# Fitting a helical minibinder to a phage head-tail adapter

An exposed leucine on a short helix marked the centre of this binding site, with a phenylalanine-bearing strand on one side and an acidic loop on the other. The target was a phage head-tail adapter protein from Bacillales, possibly a single domain of it, and the binder was a helical protein of 87 residues.

Target sequence: MNEILFFPVVTTTKDELNQVEISEDFTRQVFCEKESISQDEFFKAGQNGFKPKCVLIVHLLDYQEEQKAKYREKEYSIYRTYERDDEKIELYCEVKSGG

Starting binder sequence: QSLLDLIKEYYNVAKAVYNVASSSEKNYYQVLKNNIKRSYPVVIKYIARFEASGGSDKRLRKRLRRLRRLFQREVRQARRKLRELLQ

A model of the two together, with the target as the first chain:
């Protein structure tokens, strides 16, 4: 694995008018690799209304059940995962609406 | 050598590589050492769950065994990298 994936980190701050703001910043870096969606997964995910774009693979120990990830400046929603036998986890990704 | 000792060693070696790495490699080893540090408490939880099962959780036993082999390999590779950077 030699690419970087960013997971969101949620923070709460106050703005210049002392109003509470909740922000989500994609700042937690983990190693990943990208794979194409298989024909079988494309078919099955499509039956459930998803439009899969890629599989992002990270170390199992680096995944904390996040629902979104940013990869090469593009935000993805994680619609399912699969734990592999080699201590890695596959994150099945679709493009978030509007993004 | 325990699994937790392997993770500590891996962290220490990764940090040593970071300190002497070229500017082109610094970011990689910064991410690496931070991810190893975050892995430590997760592995503690796996060990605690395995012990709570009385040692009978076969899936968790396989995971801990695979993690040990993984960290053994990663420590060797990181030590090799460190030796190369130091001459």
């Amino acid at each position: 694995m030699n690419e970087i994936l960013f997971f969101p980190v949620v923070t709460t701050t106050k703005d210049e008018l002392n109003q509470v703001e909740i922000s989500e910043d994609f700042t937690r870096q983990v190693f990943c690799e990208k794979e194409s969606i298989s024909q079988d997964e494309f078919f099955k995910a499509g039956q459930n209304g998803f439009k899969p774009k890629c599989v992002l693979i990270v170390h199992l120990l680096d995944y904390q059940e996040e629902q979104k990830a940013k990869y090469r400046e593009k935000e993805y929603s994680i619609y399912r995962t699969y734990e592999r036998d080699d201590e890695k986890i596959e994150l099945y990704c679709e493009v978030k609406s509007g993004g | 050598q325990s699994l937790l000792d392997l993770i500590k060693e891996y962290y220490n070696v990764a940090k040593a590589v970071y300190n002497v790495a070229s500017s082109s490699e610094k970011n990689y080893y910064q991410v690496l050492k931070n991810n190893i540090k975050r892995s430590y408490p997760v592995v503690i939880k796996y060990i605690a769950r395995f012990e709570a099962s009385g040692g009978s959780d076969k899936r968790l036993r396989k995971r801990l065994r695979r993690l040990r082999r993984l960290f053994q390999r990663e420590v060797r590779q990181a030590r090799r990298k460190l030796r190369e950077l130091l001459q």

Nothing was tested at the bench; all structures and effects on binding were a model's predictions.

At the start, binder helix 2 ran from the target's Phe31 to that central leucine, Leu61, while helix 3 met Leu61 and the acidic stretch of Glu83, Asp85 and Glu87. Each step edited the baseline, meaning the best design so far, and was compared with it.

## 1. Leu70Ile

Binder Leu70, on helix 3, had no steady contact with the target. With isoleucine there, the design ranked far lower, and the edit was dropped. No reliable bound arrangement emerged. Branching close to the backbone may have disturbed the helix packing in this design, but the contacts offered no explanation.

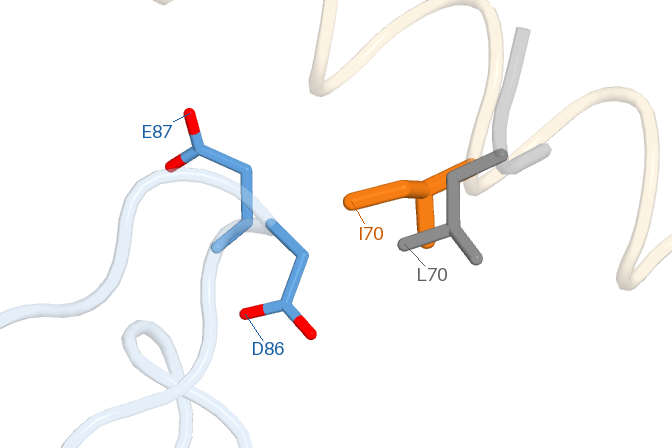
Leu70Ile near target Asp86 and Glu87, with the old side chain in gray, the new one in orange and target residues in blue. In every panel, a dashed line is a polar contact in that particular model; the discussion ignores those that don't recur across predictions.

## 2. Arg38Leu

Binder Arg38, on helix 2, lay against target Arg28 despite their shared positive charge. Leucine made predicted binding much weaker, so arginine stayed. The variant could not be placed on the target with confidence. Arginines can stack their flat ends together, and such packing may have outweighed the repulsion.

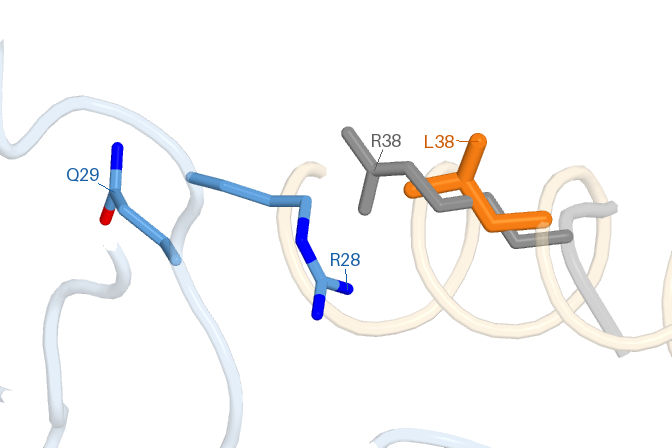
Arg38Leu laid onto the baseline's pose, beside target Arg28 and Gln29.

## 3. Val31Trp

On helix 2, binder Val31 nestled among the target's strand residues Ile4, Gln29 and Phe31. The tryptophan variant badly underperformed in silico and was set aside. It gave no convincing complex, probably because the double ring was too large for the space valine occupied.

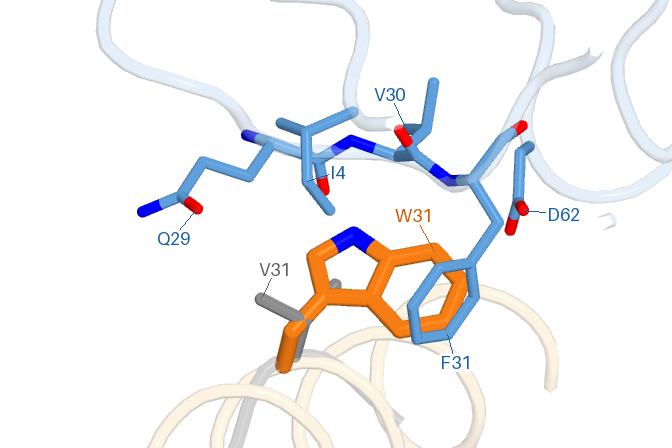
Val31Trp superimposed on the baseline's pose, with target Ile4, Gln29, Val30, Phe31 and Asp62.

## 4. Tyr28Ile

Binder Tyr28, a turn earlier on helix 2, rested against target Phe31. Swapping in isoleucine was expected to hurt greatly, and tyrosine remained. The binder's position became uncertain, suggesting that a short, branched side chain could not replace the reach and broad face of an aromatic ring.

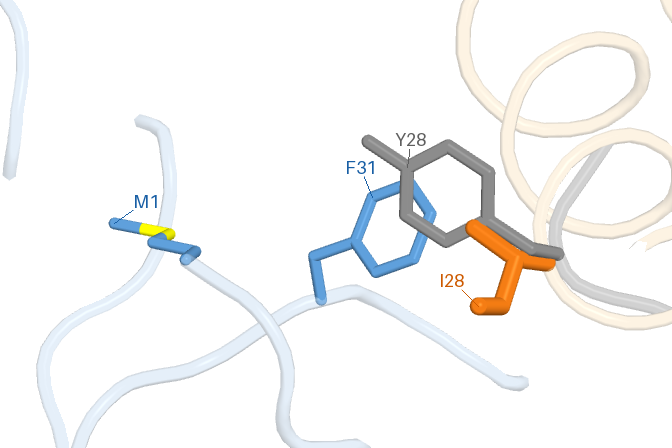
Tyr28Ile beside target Met1 and Phe31.

## 5. Leu67Ala

From helix 3, binder Leu67 touched both Leu61 and Glu87 of the target. Predicted binding was sharply reduced with alanine, and the baseline stood. The model found no dependable docking. A lone methyl group probably left a gap where leucine had shielded target Leu61 from water.

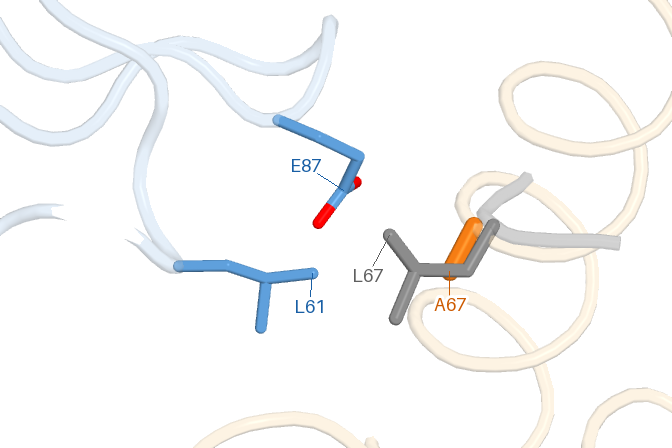
Leu67Ala laid onto the baseline's pose, with target Leu61 and Glu87.

## 6. Ile44Ala

Binder Ile44 sat on helix 2 without any lasting target contact. The alanine variant outperformed the start in silico and became the baseline. Ala44 made no steady contact either, so the interface did not explain the gain. Alanine favors helices and might have helped the binder settle into a suitable shape.

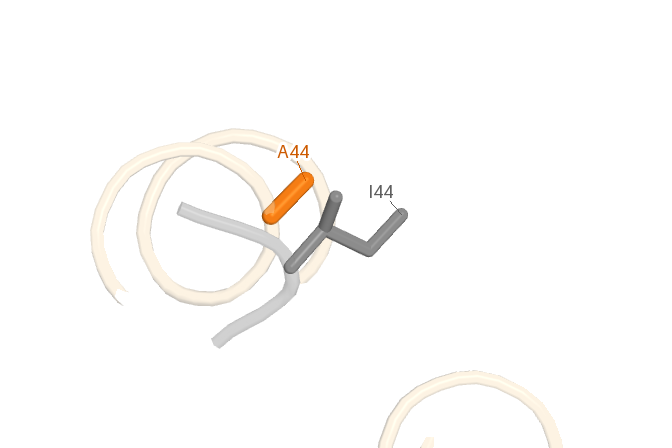
Ile44Ala, with no target residue close enough to be drawn.

## 7. Ser39Gln

Binder Ser39, in the middle of helix 2, touched target Leu61. Predicted binding was stronger with glutamine, giving a new baseline of Ile44Ala/Ser39Gln. Gln39 kept that contact and added a hydrogen bond to target Asp62, while binder Asn35 lost its packing against the same aspartate. The longer side chain probably helped by bringing an amide within reach of the carboxylate.

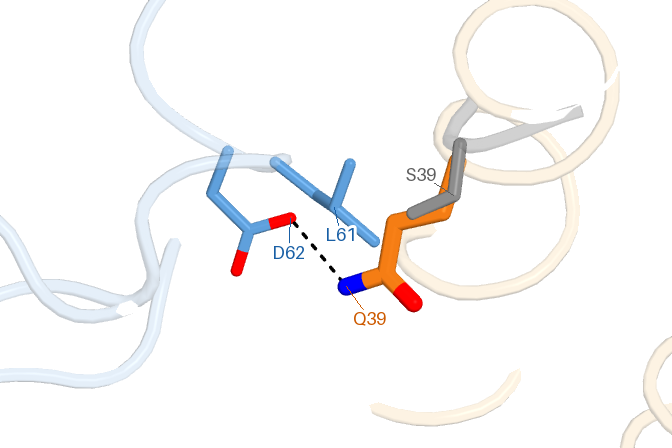
Ser39Gln beside target Leu61 and Asp62.

## 8. Asn35Asp

Binder Asn35, on helix 2, now only grazed target Gln29, Val30, Phe31 and Asp62. Aspartate in its place ranked far lower and was not kept. No trustworthy complex was predicted. Since the two side chains are nearly the same size, a likely cause was the new negative charge near target Asp62.

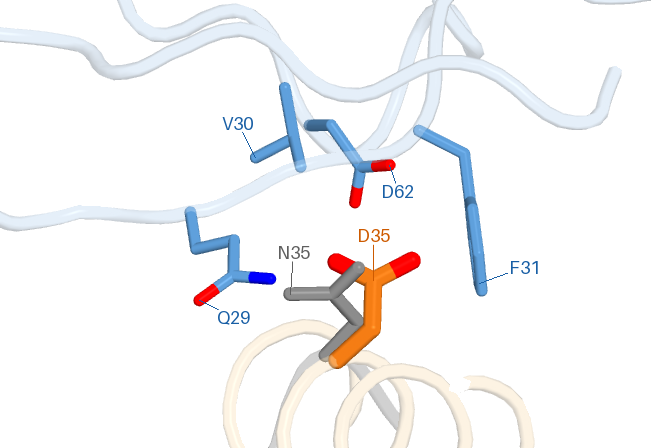
Asn35Asp among target Gln29, Val30, Phe31 and Asp62.

## 9. Val31Ile

This edit added one carbon to binder Val31, which contacted target Ile4, Gln29 and Phe31. Predicted binding was essentially unchanged, so the baseline kept valine. Isoleucine touched the same residues. The patch apparently had room for a slightly larger branched hydrocarbon but gained nothing from it.

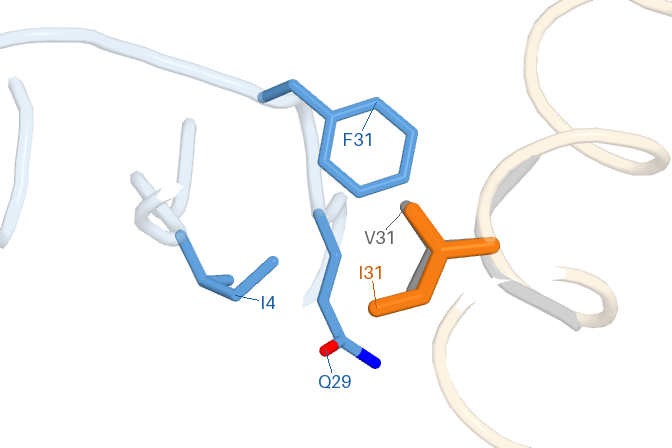
Val31Ile against target Ile4, Gln29 and Phe31.

## 10. Gln39His

Binder Gln39 leaned on target Leu61 and hydrogen-bonded to target Asp62. With histidine, predicted binding was weaker, and glutamine was retained. His39 preserved both interactions and also packed against Asp62, so no lost contact accounted for the decline. Perhaps the rigid ring made the bond with poorer geometry than a flexible amide.

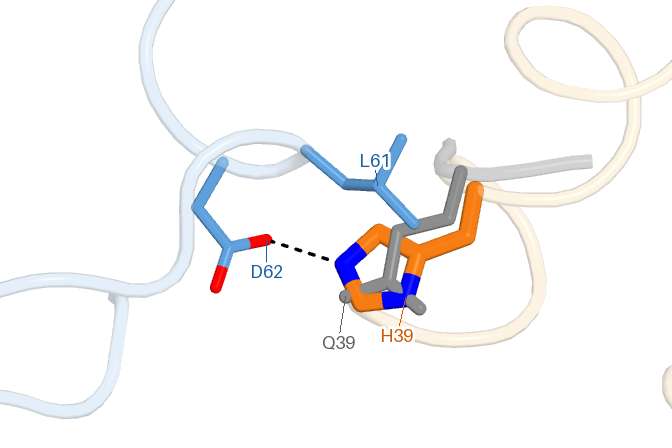
Gln39His next to target Leu61 and Asp62.

## 11. Tyr46Phe

Binder Tyr46, late in helix 2, covered part of target Leu61. Phenylalanine, which lacks the hydroxyl, ranked about level, leaving the baseline as it was. Phe46 still lay against Leu61, implying that the ring supplied the useful contact.

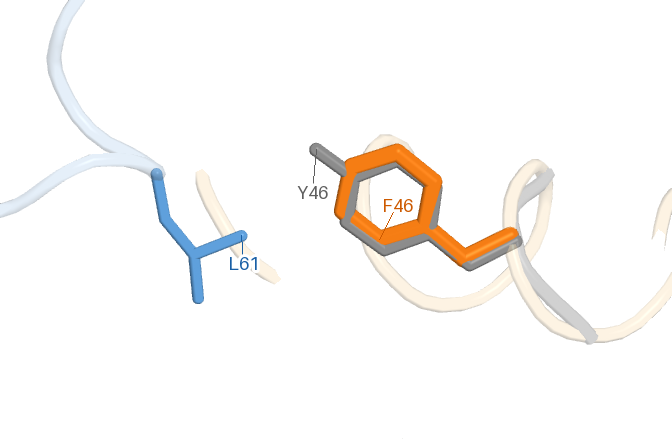
Tyr46Phe beside target Leu61.

## 12. Leu67His

Here histidine replaced binder Leu67, the helix 3 neighbor of target Leu61 and Glu87. The variant underperformed in silico by a wide margin and was discarded. His67 nevertheless reached both residues. Taken with the alanine result, this suggested that the position needed both bulk and hydrophobicity, since a polar ring is costly to bury against a leucine.

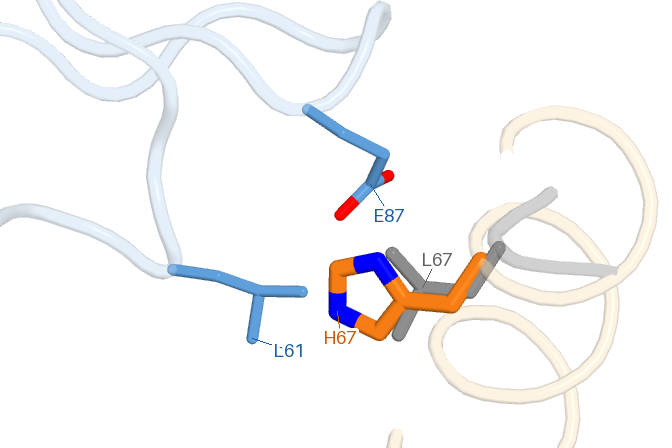
Leu67His with target Leu61 and Glu87.

## 13. Val31Asn

Asparagine was placed where binder Val31 met target Ile4, Gln29 and Phe31. Predicted binding was greatly reduced, and valine stayed. The model no longer settled on a clear binding position. Asparagine is close to valine in size, so its polarity was the likelier mismatch with this largely nonpolar patch.

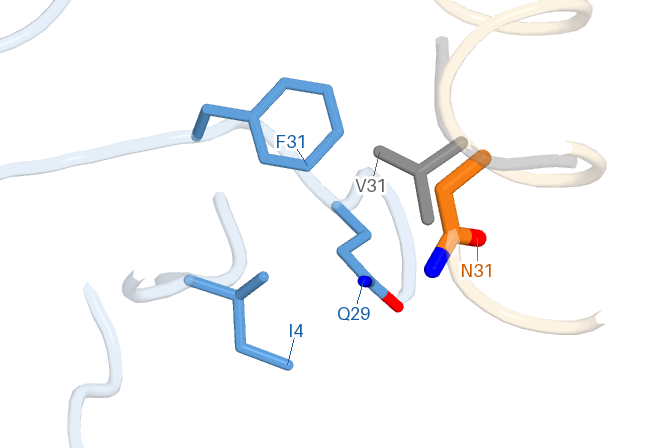
Val31Asn near target Ile4, Gln29 and Phe31.

## 14. Leu70Ile

Binder Leu70, still without a steady target contact, was changed to isoleucine in the Ile44Ala/Ser39Gln baseline. The design ranked higher, and the edit was carried forward. Ile70 packed against target Glu87, and binder Arg63 gained packing there too, which may have seated helix 3 more snugly on the acidic loop.

The same edit had ranked far lower in step 1. The intervening edits may have shifted the helices enough to accommodate it, though no variant showed which of them mattered. An edit's value could thus depend on the rest of the sequence.

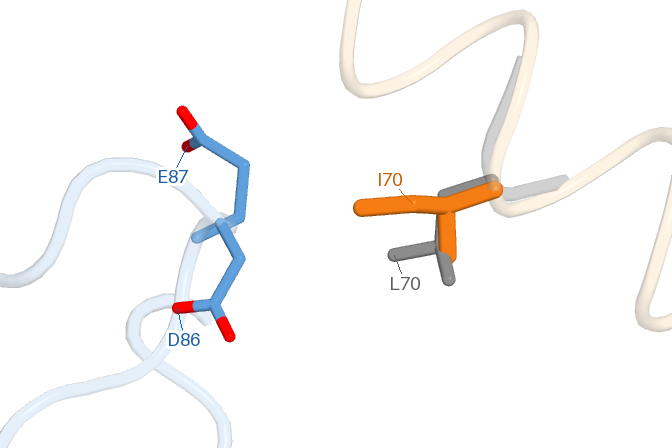
Leu70Ile shown with target Asp86 and Glu87.

## 15. Asn35Gln

This edit lengthened binder Asn35, which lightly brushed target Gln29, Val30, Phe31 and Asp62. It was expected to hurt severely and was not adopted. Gln35 did pack against Phe31 and Asp62, but closer contact need not mean a better fit. The extra length may have crowded the interface.

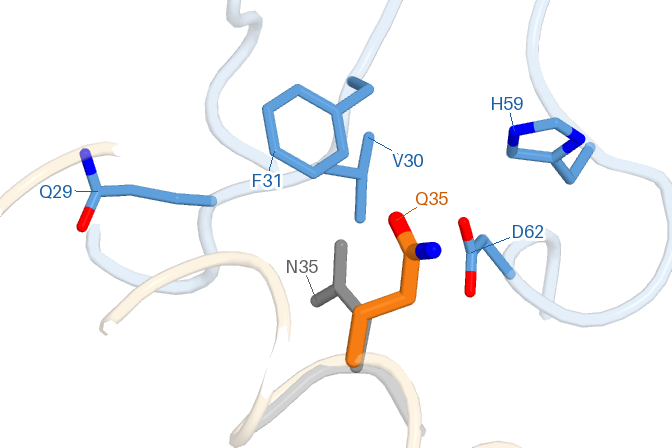
Asn35Gln among target Gln29, Val30, Phe31, His59 and Asp62.

## 16. Arg63Lys

Binder Arg63, on helix 3, formed salt bridges with target Glu83 and Glu87 and lay against the latter. Lysine left predicted binding about the same, and arginine remained in the baseline. Lys63 kept both bridges without the packing, so positive charge seemed to be the main requirement.

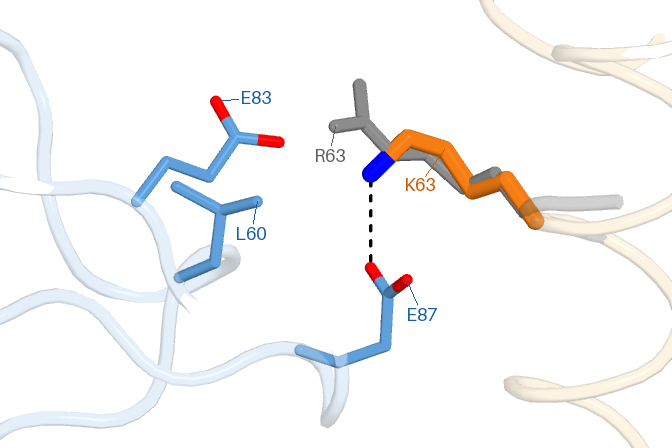
Arg63Lys with target Leu60, Glu83 and Glu87.

## 17. Arg59His

In this baseline, binder Arg59, early in helix 3, made a salt bridge with target Glu83. The histidine variant performed comparably in silico and was not carried forward. His59 had no steady target contact. The bridge was apparently dispensable, perhaps because binder Arg63 also paired with that glutamate.

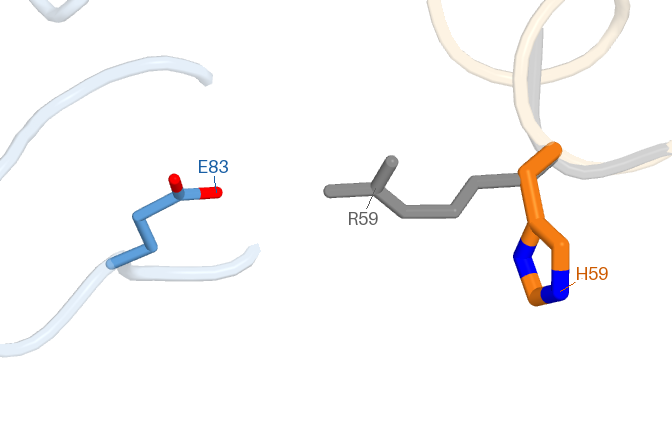
Arg59His near target Glu83.

## 18. Tyr46Trp

Tryptophan enlarged the ring of binder Tyr46, which rested on target Leu61. The edit was expected neither to help nor to hurt appreciably, so tyrosine stayed. Trp46 reached target Leu60 as well as Leu61. Since all three aromatic residues ranked alike, covering Leu61 was probably enough.

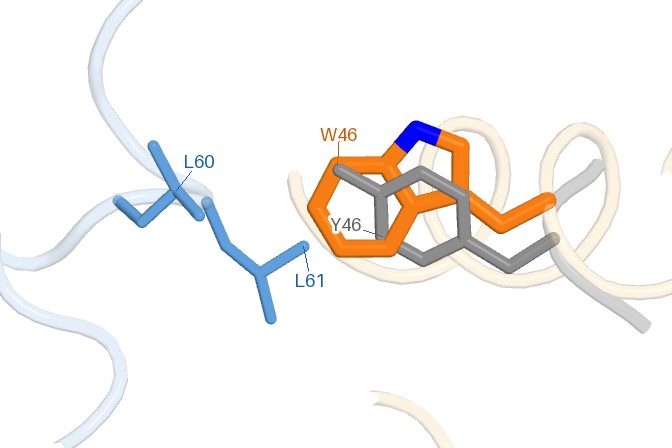
Tyr46Trp beside target Leu60 and Leu61.

## 19. Asn35Arg

A long, positive side chain replaced binder Asn35, which skimmed target Gln29, Val30, Phe31 and Asp62. Predicted binding was far weaker, and the baseline held. No credible bound structure resulted, despite the possible attraction to Asp62. Like glutamine, arginine may have been too large for the space.

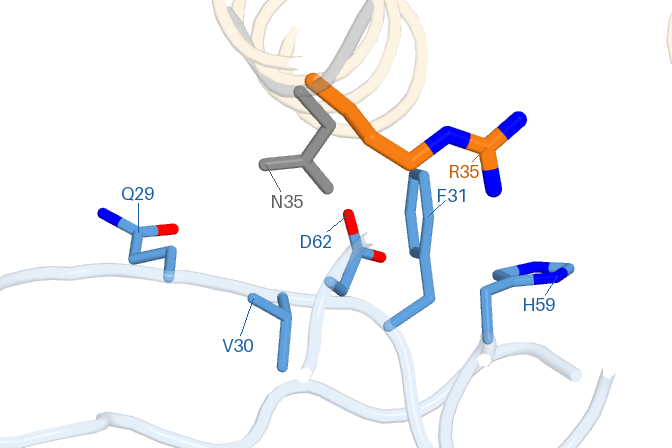
Asn35Arg among target Gln29, Val30, Phe31, His59 and Asp62.

## The resulting design

The best design overall was Ser39Gln/Ile44Ala/Leu70Ile, from step 14. It ranked far higher than the start, and its interface was predicted with confidence.

Final binder sequence: QSLLDLIKEYYNVAKAVYNVASSSEKNYYQVLKNNIKRQYPVVAKYIARFEASGGSDKRLRKRLRRLRRIFQREVRQARRKLRELLQ

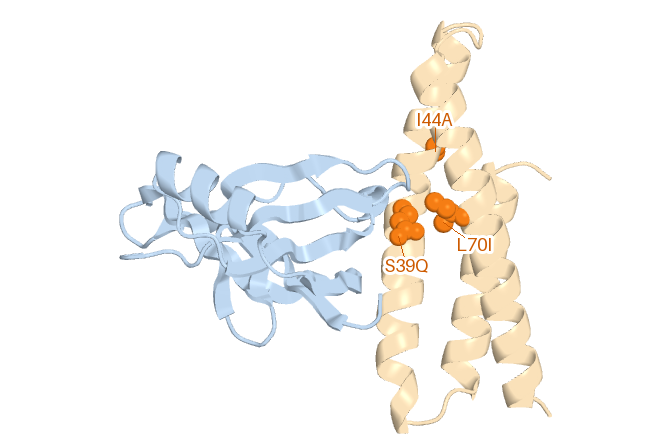
The whole final complex, with the target in pale blue, the binder in pale orange and the side chains of Ser39Gln/Ile44Ala/Leu70Ile as orange spheres.

## What this target wanted from a binder

The predictions favored a hydrophobic enclosure around target Leu61, with leucine at binder position 67 and an aromatic ring at 46. Binder Val42, Val43 and Phe71 completed it but were never varied. At target Phe31, they favored tyrosine at binder position 28 and valine or isoleucine at 31, alongside the untested Leu32.

Among polar binder positions, they favored glutamine at 39 to hydrogen-bond with target Asp62, a small, neutral asparagine at 35, and arginine at 38 against target Arg28. The target's acidic stretch was matched by either arginine or lysine at binder position 63 and by the untested Arg66, whereas the salt bridge from 59 appeared optional. Alanine was preferred at binder position 44, away from the interface, and isoleucine at 70 only once Ala44 and Gln39 were present.

The binder edits to avoid, by these predictions, were a bulky or polar residue at 31, a small or polar one at 67, added charge or length at 35, histidine at 39, and aliphatic replacements for Tyr28 or Arg38.